The target was a bacterial protein containing a DUF4258 domain, and the binder was a nanobody (VHH) of 120 residues. The site spanned short helices, a loop and neighbouring strands, with hydrophobic patches set among charged side chains. Nothing here was measured experimentally: all structures and binding effects were computational predictions.

Target sequence: MFVNFRIVYNFNVELEIEFKVKSKLGKLISTTRGYWKIITEIKHPTIKGKQKLVMQALVDSGIIKRSSKDRDVYLYYHKLADKFLCVVTKHENGTGFLITAYFTSRIKEGDIVWTK

Starting nanobody: QVQLQESGGGLVQAGGSLRLSCAASGSTSRIASMDWDRQAPGKQRELVATISRSGRTQYADSVKGRFTISRDNAKNTVYLQMNSLKPEDTAVYYCNASVLITLPRLRDYWGQGTQVTVSS

Predicted starting complex, target first:
Amino acid sequence: MFVNFRIVYNFNVELEIEFKVKSKLGKLISTTRGYWKIITEIKHPTIKGKQKLVMQALVDSGIIKRSSKDRDVYLYYHKLADKFLCVVTKHENGTGFLITAYFTSRIKEGDIVWTK
Amino acid sequence: QVQLQESGGGLVQAGGSLRLSCAASGSTSRIASMDWDRQAPGKQRELVATISRSGRTQYADSVKGRFTISRDNAKNTVYLQMNSLKPEDTAVYYCNASVLITLPRLRDYWGQGTQVTVSS
């Protein structure tokens, strides 16, 4: 992951946990304040201000898929009126961390792990 | 590498109190949060309480008002003060540390667990 560590990495502030939630799959998913800034300021600015929605997607998505390229990566799709919020995580045993989040009209191919 | 050692579990009567400790050692400078989880027989492990690097806390609804998580930064130790214990609090309690490896990668380390048994 290339991310500009010098801009985001403030040892005491940026290491702070931004959120930690138990996902629909029973995995404890977390991210740091520093990485949340990278997502909301650099990678996907449309997610800025949407932390509650991202957490909701982890807890209560209607479709969850496992990536075919990296079997530890999961995509949580939360249906909205005219699009999906996709929250991407990497899982390790009982836990995991946020990779990214974005809005999309398409659901990627991959194994369905959960569907309503 | 982080090592976690829990202590303070035991047998207590309903209504009683216990204080759990979890000492962290090793490469502790990058710990972002520490948690207490529990697992009762036949149940899934659940998050009980978490404390962030800055001291922000979060609790499961089932323990709010009865349990308090705290941290001694000088000792790299977190505590769980458990008051007004109920038989349904019976479980193995695990300490967890979430450690930043490289953004965005967090890795969780777990203790071996300490048994808490609350008799009626």

Numbering ran sequentially along each chain, not by an antibody scheme. At the start, the nanobody's CDR1 lay against target F11, I17 and K20, and CDR2 met target N12 and L15 to I17. CDR3 reached target L15, K20, S30 to T32, Y35, T95 and F97. Every swap below was made in the nanobody.

The first mutant carried R30Y in CDR1, where the arginine had rested against target F11. It scored about level with the starting design and was not kept. The tyrosine touched the same ring, suggesting that either side chain offered enough surface there.

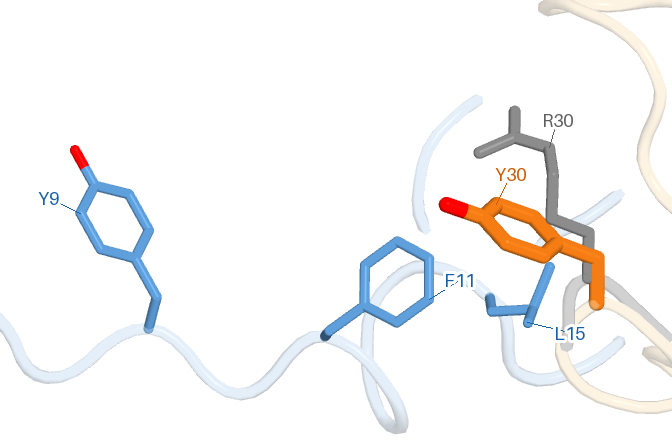
R30Y beside target Y9, F11 and L15, with the old side chain gray, the new one orange and target residues blue. In every panel, a dashed line is a polar contact in that particular model; a bond that most other predictions lack is treated as absent in the text.

A32S in CDR1 was paired with S54M in CDR2. A32 had packed against target I17, and S54 had hydrogen-bonded to target E16. The pair scored above the start and became the best design so far. S32 kept the I17 contact and bonded to the backbone of target L15. M54 lay against target V13 and E16 while keeping its backbone bond to E16. Either the serine's hydroxyl or the methionine's larger nonpolar surface could have helped.

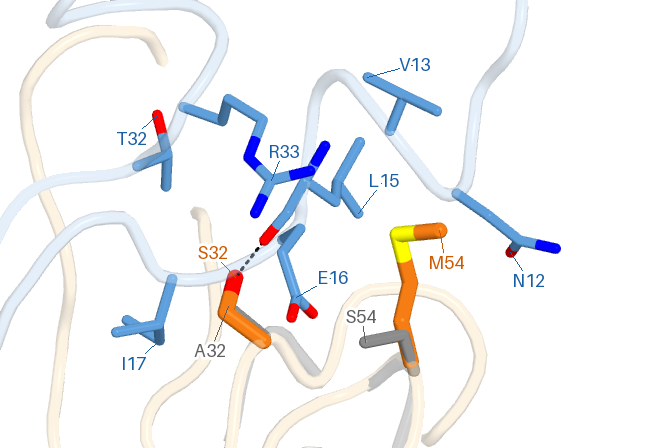
S54M and A32S near target V13, L15, E16 and I17.

P104Q replaced a CDR3 proline that sat against the target's aromatic Y35 and F97. This mutant was a far poorer predicted binder and was dropped. The glutamine still touched both rings and even hydrogen-bonded to Y35, so the contacts did not explain the loss. Proline's rigid ring may have helped shape the loop in this background.

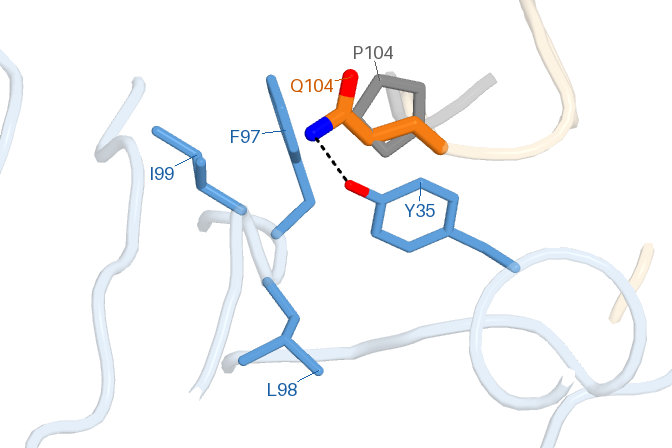
P104Q with target Y35, F97, L98 and I99.

The next mutant combined R56H with P104L. In CDR2, R56 had formed a salt bridge with target E16 and bonded to the backbone of target I17, though it lay near the like charge of target R33. P104 had faced the two aromatic rings. The score fell far below the best design so far, and no reliable binding pose emerged. Histidine, shorter and mostly neutral, would be a weak partner for E16, and leucine lacks proline's stiffness, but the two effects could not be separated.

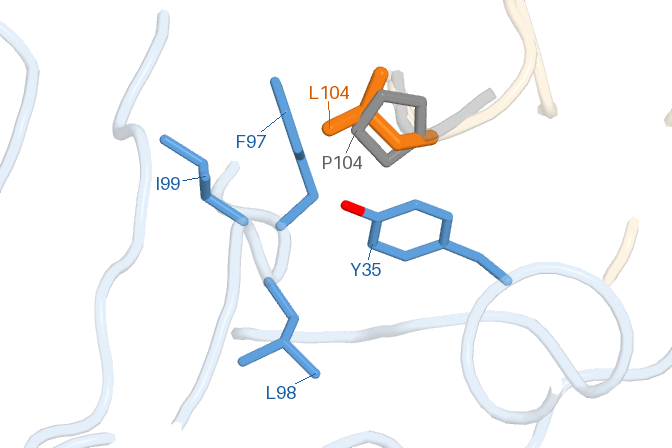
P104L alongside target Y35, F97, L98 and I99.

S52Y changed a CDR2 serine that had hydrogen-bonded to target E16. It gave a poorer predicted binder and was set aside. The tyrosine packed against target I17, but the serine's bond was gone, as was the salt bridge from nanobody R56 to E16. The bulky ring probably disturbed the polar contacts around that glutamate.

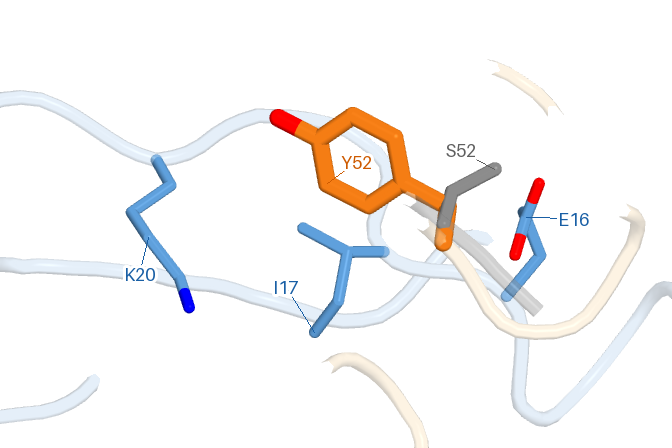
S52Y next to target E16, I17 and K20.

P104D put an acid in place of the proline lying on target Y35 and F97. It scored far below the best design so far. The aspartate touched only Y35, and nanobody L103 shifted from target Y35 to I38. A charge beside aromatic rings is costly to strip of water, which may have compounded the loss of the proline.

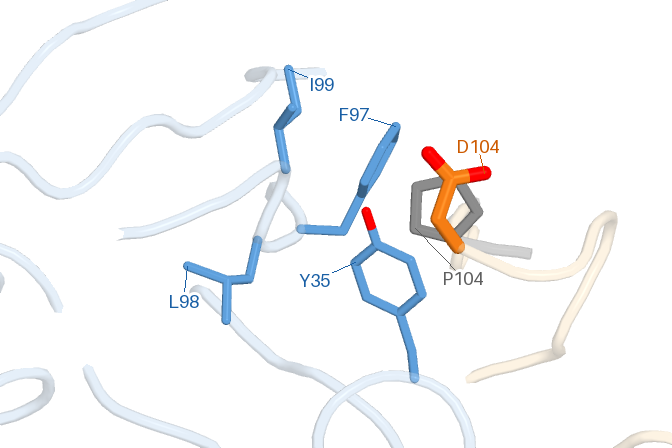
P104D with target Y35, F97, L98 and I99.

S32Y came together with R53D. S32 had contacted target I17 and the L15 backbone, while R53 in CDR2 had hydrogen-bonded to target N12 and E16 and lain along L15. The result was a much poorer predicted binder, which could not be placed on the target with confidence. Tyrosine may have been too large for the serine's space, and aspartate may have been repelled by E16.

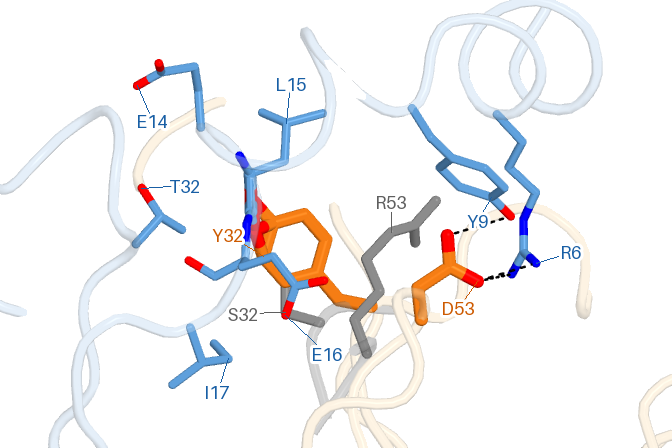
S32Y and R53D near target E14, L15, E16 and I17.

Another mutant carried S52K, P104Q and D108N. S52 had bonded to target E16, P104 had covered target Y35 and F97, and D108 in CDR3 had bonded to target T95. It scored above the best design so far, and all three swaps were carried forward. K52 stretched along target E16 and I17 to bond with the E18 backbone. Q104 stayed on both rings and bonded to target Y35 and the L98 backbone, while N108 bonded to target K20 as well as T95. Since P104Q alone had done badly, its partners either outweighed its cost or changed how the loop sat. A lysine beside the acidic E16 was a plausible contributor, but was not tested alone.

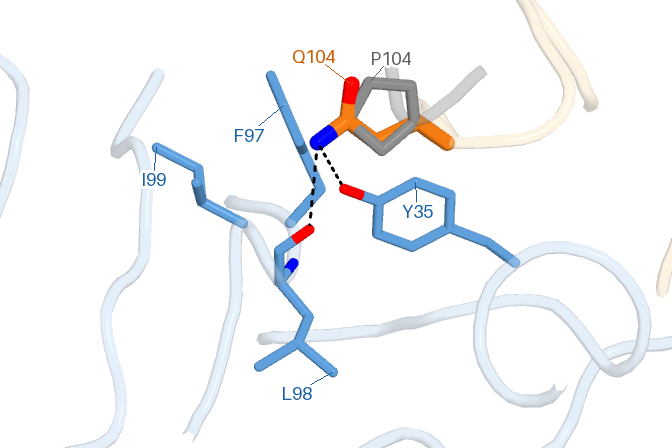
P104Q among target Y35, F97, L98 and I99.

K52S and M54S restored two original serines, accompanied by L103M in CDR3. K52 had lain along target E16 and I17, M54 against target N12, V13 and E16, and L103 against target G34 and Y35, with a backbone bond to T32. Predicted binding was far poorer, and the mutant was discarded. Both serines bonded to E16 but supplied none of the former packing. M103 moved to target I38 and lost the T32 bond. Reduced coverage by either loop could have been responsible.

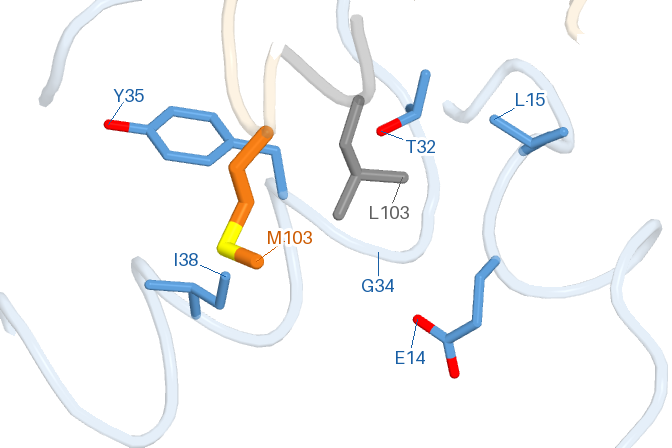
L103M near target T32, G34, Y35 and I38.

L100A shortened a CDR3 leucine that had leaned on target L15. This was a better predicted binder, and it became the best design so far. The alanine only grazed target L15 and T32. In CDR1, however, R30 now reached L15, and S32 packed against target E16 and I17, although it and Q104 each lost a bond to the target backbone. Removing bulk seemed to let the neighbouring loop settle onto the target.

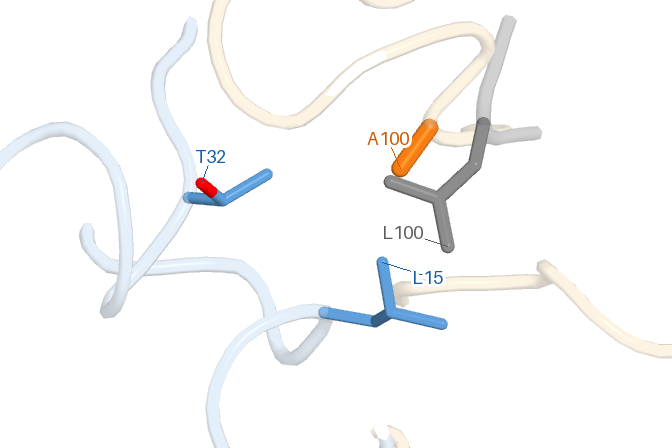
L100A beside target L15 and T32.

R30P, R53W and R105N replaced three arginines at once. R30 had touched target L15, and R53 had bonded to target N12 while lying along L15 and E16. In CDR3, R105 had rested on target F97 and formed a salt bridge with E92. The mutant scored far below the best design so far, and its position on the target was uncertain. Proline may have bent CDR1, tryptophan may have crowded the N12 region, or the lost positive charge may have mattered.

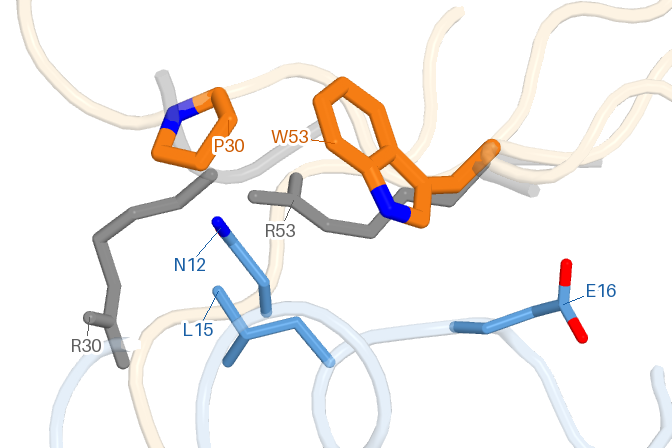
R53W and R30P, laid onto the earlier design's pose, with target N12, L15 and E16.

R105K altered only the arginine that met target E92 and F97. The score was essentially unchanged, and the arginine stayed. Lysine reproduced both the salt bridge and the packing, as might be expected of another long, basic side chain.

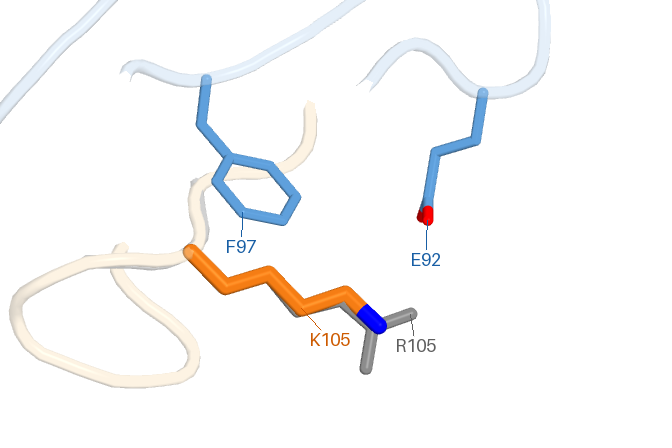
R105K with target E92 and F97.

N96H, L103F and N108D all fell in CDR3. Both asparagines had hydrogen-bonded to target K20, and L103 had touched target E14 and G34 and bonded through its backbone to T32. Together they made a poorer predicted binder, which was not retained. F103 spread further, onto target L15 and Y35, but H96 merely rested against K20 and D108 turned to target T95. Losing the amide bonds to K20 may have outweighed the added packing, although nanobody S33 regained a bond to that lysine.

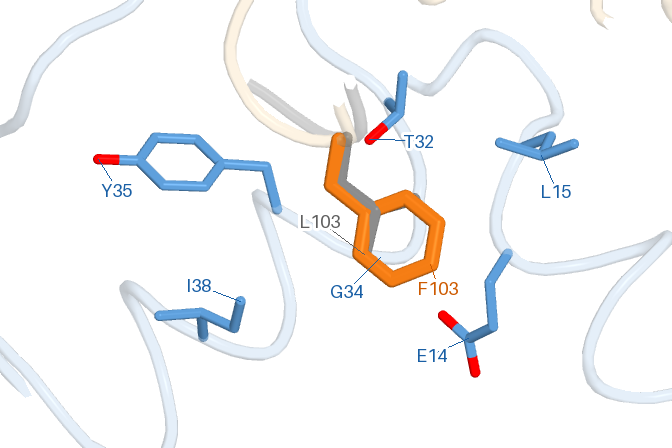
L103F among target E14, L15, T32, G34 and Y35.

D35E in CDR1 was combined with R105I. D35 had formed a salt bridge with target K20, and R105 had engaged target E92 and F97. The mutant scored on a par with the best design so far, which remained in place. E35 kept its bridge, while I105 kept only the F97 contact. Unless the swaps offset each other, the bridge to E92 was dispensable.

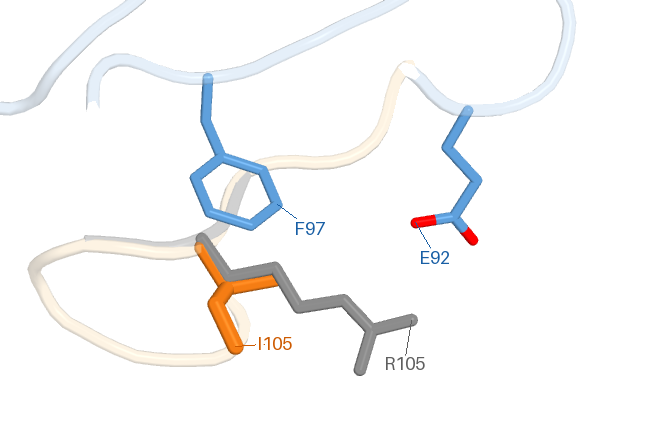
R105I next to target E92 and F97.

S32D was tested with L106H. S32 had sat against target E16 and I17 and bonded to the L15 backbone, and L106 in CDR3 had covered target S30, T31 and T32. Their replacement sent the score far below the best design so far and left no dependable pose. An acid beside E16 could have been repelled, and a polar ring may have fitted the leucine's place badly.

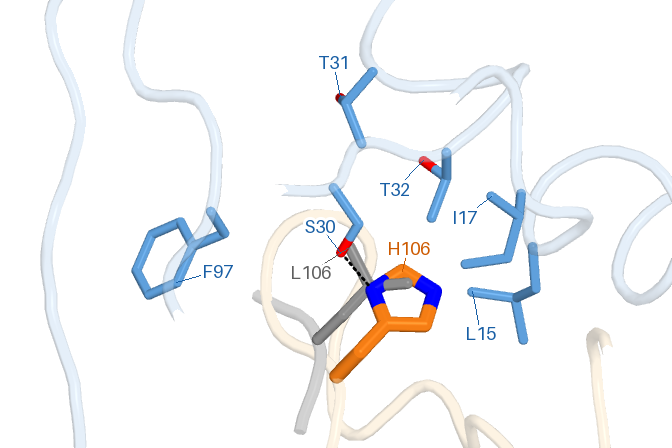
L106H near target S30, T31, T32 and F97.

S33A in CDR1 accompanied R53K. S33 had touched target I17, and R53 had bonded to target N12 and lain along L15 and E16. Predicted binding hardly moved, and neither swap was adopted. A33 still met I17, and K53 packed against N12, L15 and E16 without the arginine's hydrogen bonds. Length and positive charge therefore appeared more important at 53 than those bonds.

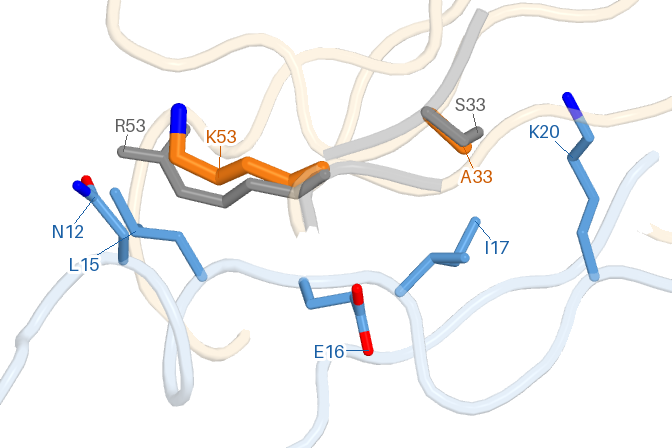
R53K and S33A with target N12, L15, E16, I17 and K20.

R53S was paired with L106R, changing the arginine along target N12, L15 and E16 and the leucine over target S30 to T32. This was a far poorer predicted binder, for which no trustworthy complex was obtained. Serine would have left much of the arginine's footprint bare, while the new arginine would have put a charge on an uncharged patch. Either could have accounted for the drop.

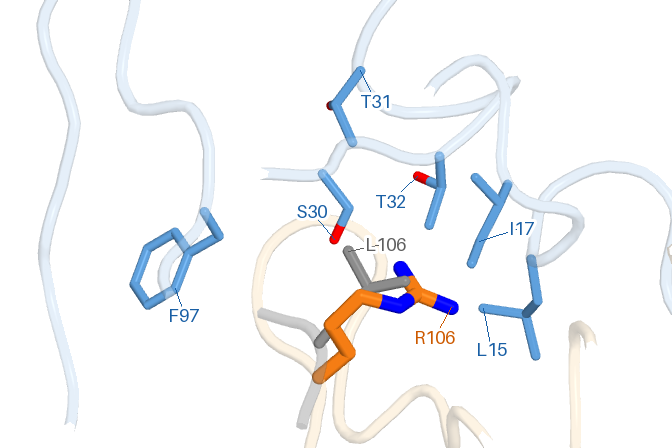
L106R beside target S30, T31, T32 and F97.

The best design overall was the one reached with L100A, carrying A32S, S52K, S54M, L100A, P104Q and D108N. It scored far above the start, and its interface was predicted with confidence.

Final nanobody: QVQLQESGGGLVQAGGSLRLSCAASGSTSRISSMDWDRQAPGKQRELVATIKRMGRTQYADSVKGRFTISRDNAKNTVYLQMNSLKPEDTAVYYCNASVAITLQRLRNYWGQGTQVTVSS

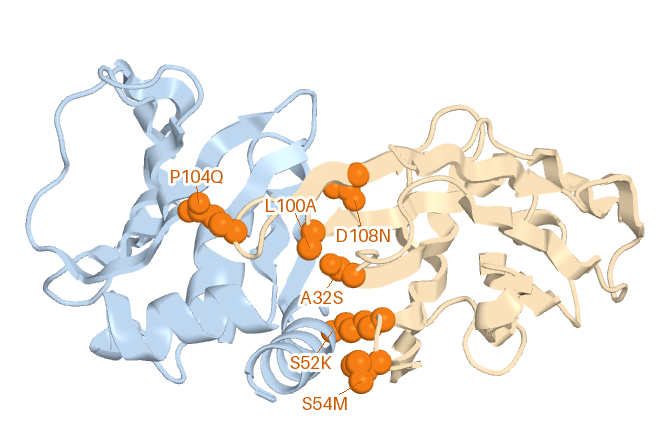
The whole final complex, with the target pale blue, the nanobody pale orange and the side chains that differ from the start as orange spheres.

The predictions favored covering the target's N12 to I17 stretch with long CDR2 side chains: basic ones at 52, 53 and 56, around target E16, and methionine at 54. Small residues suited nanobody positions 32, 33 and 100, with the benefit of alanine at 100 shown by a single swap. Target K20 was best met by an acid at nanobody 35 and by neutral hydrogen-bonding residues at 96, 98 and 108. In CDR3, the predictions favored leucine at 103 near target G34 and at 106 over target S30 to T32. Position 105 accepted arginine, lysine or isoleucine against target F97. Position 104, facing target Y35 and F97, depended on context, with glutamine succeeding only alongside K52 and N108.

The clearest swaps to avoid were tyrosine at 52 and aspartate at 104, each of which lowered predicted binding on its own. Bulk or negative charge at 32, loss of the long basic residue at 53, and histidine or arginine at 106 also appeared only in much poorer predicted binders, though always with other swaps that could have shared the blame.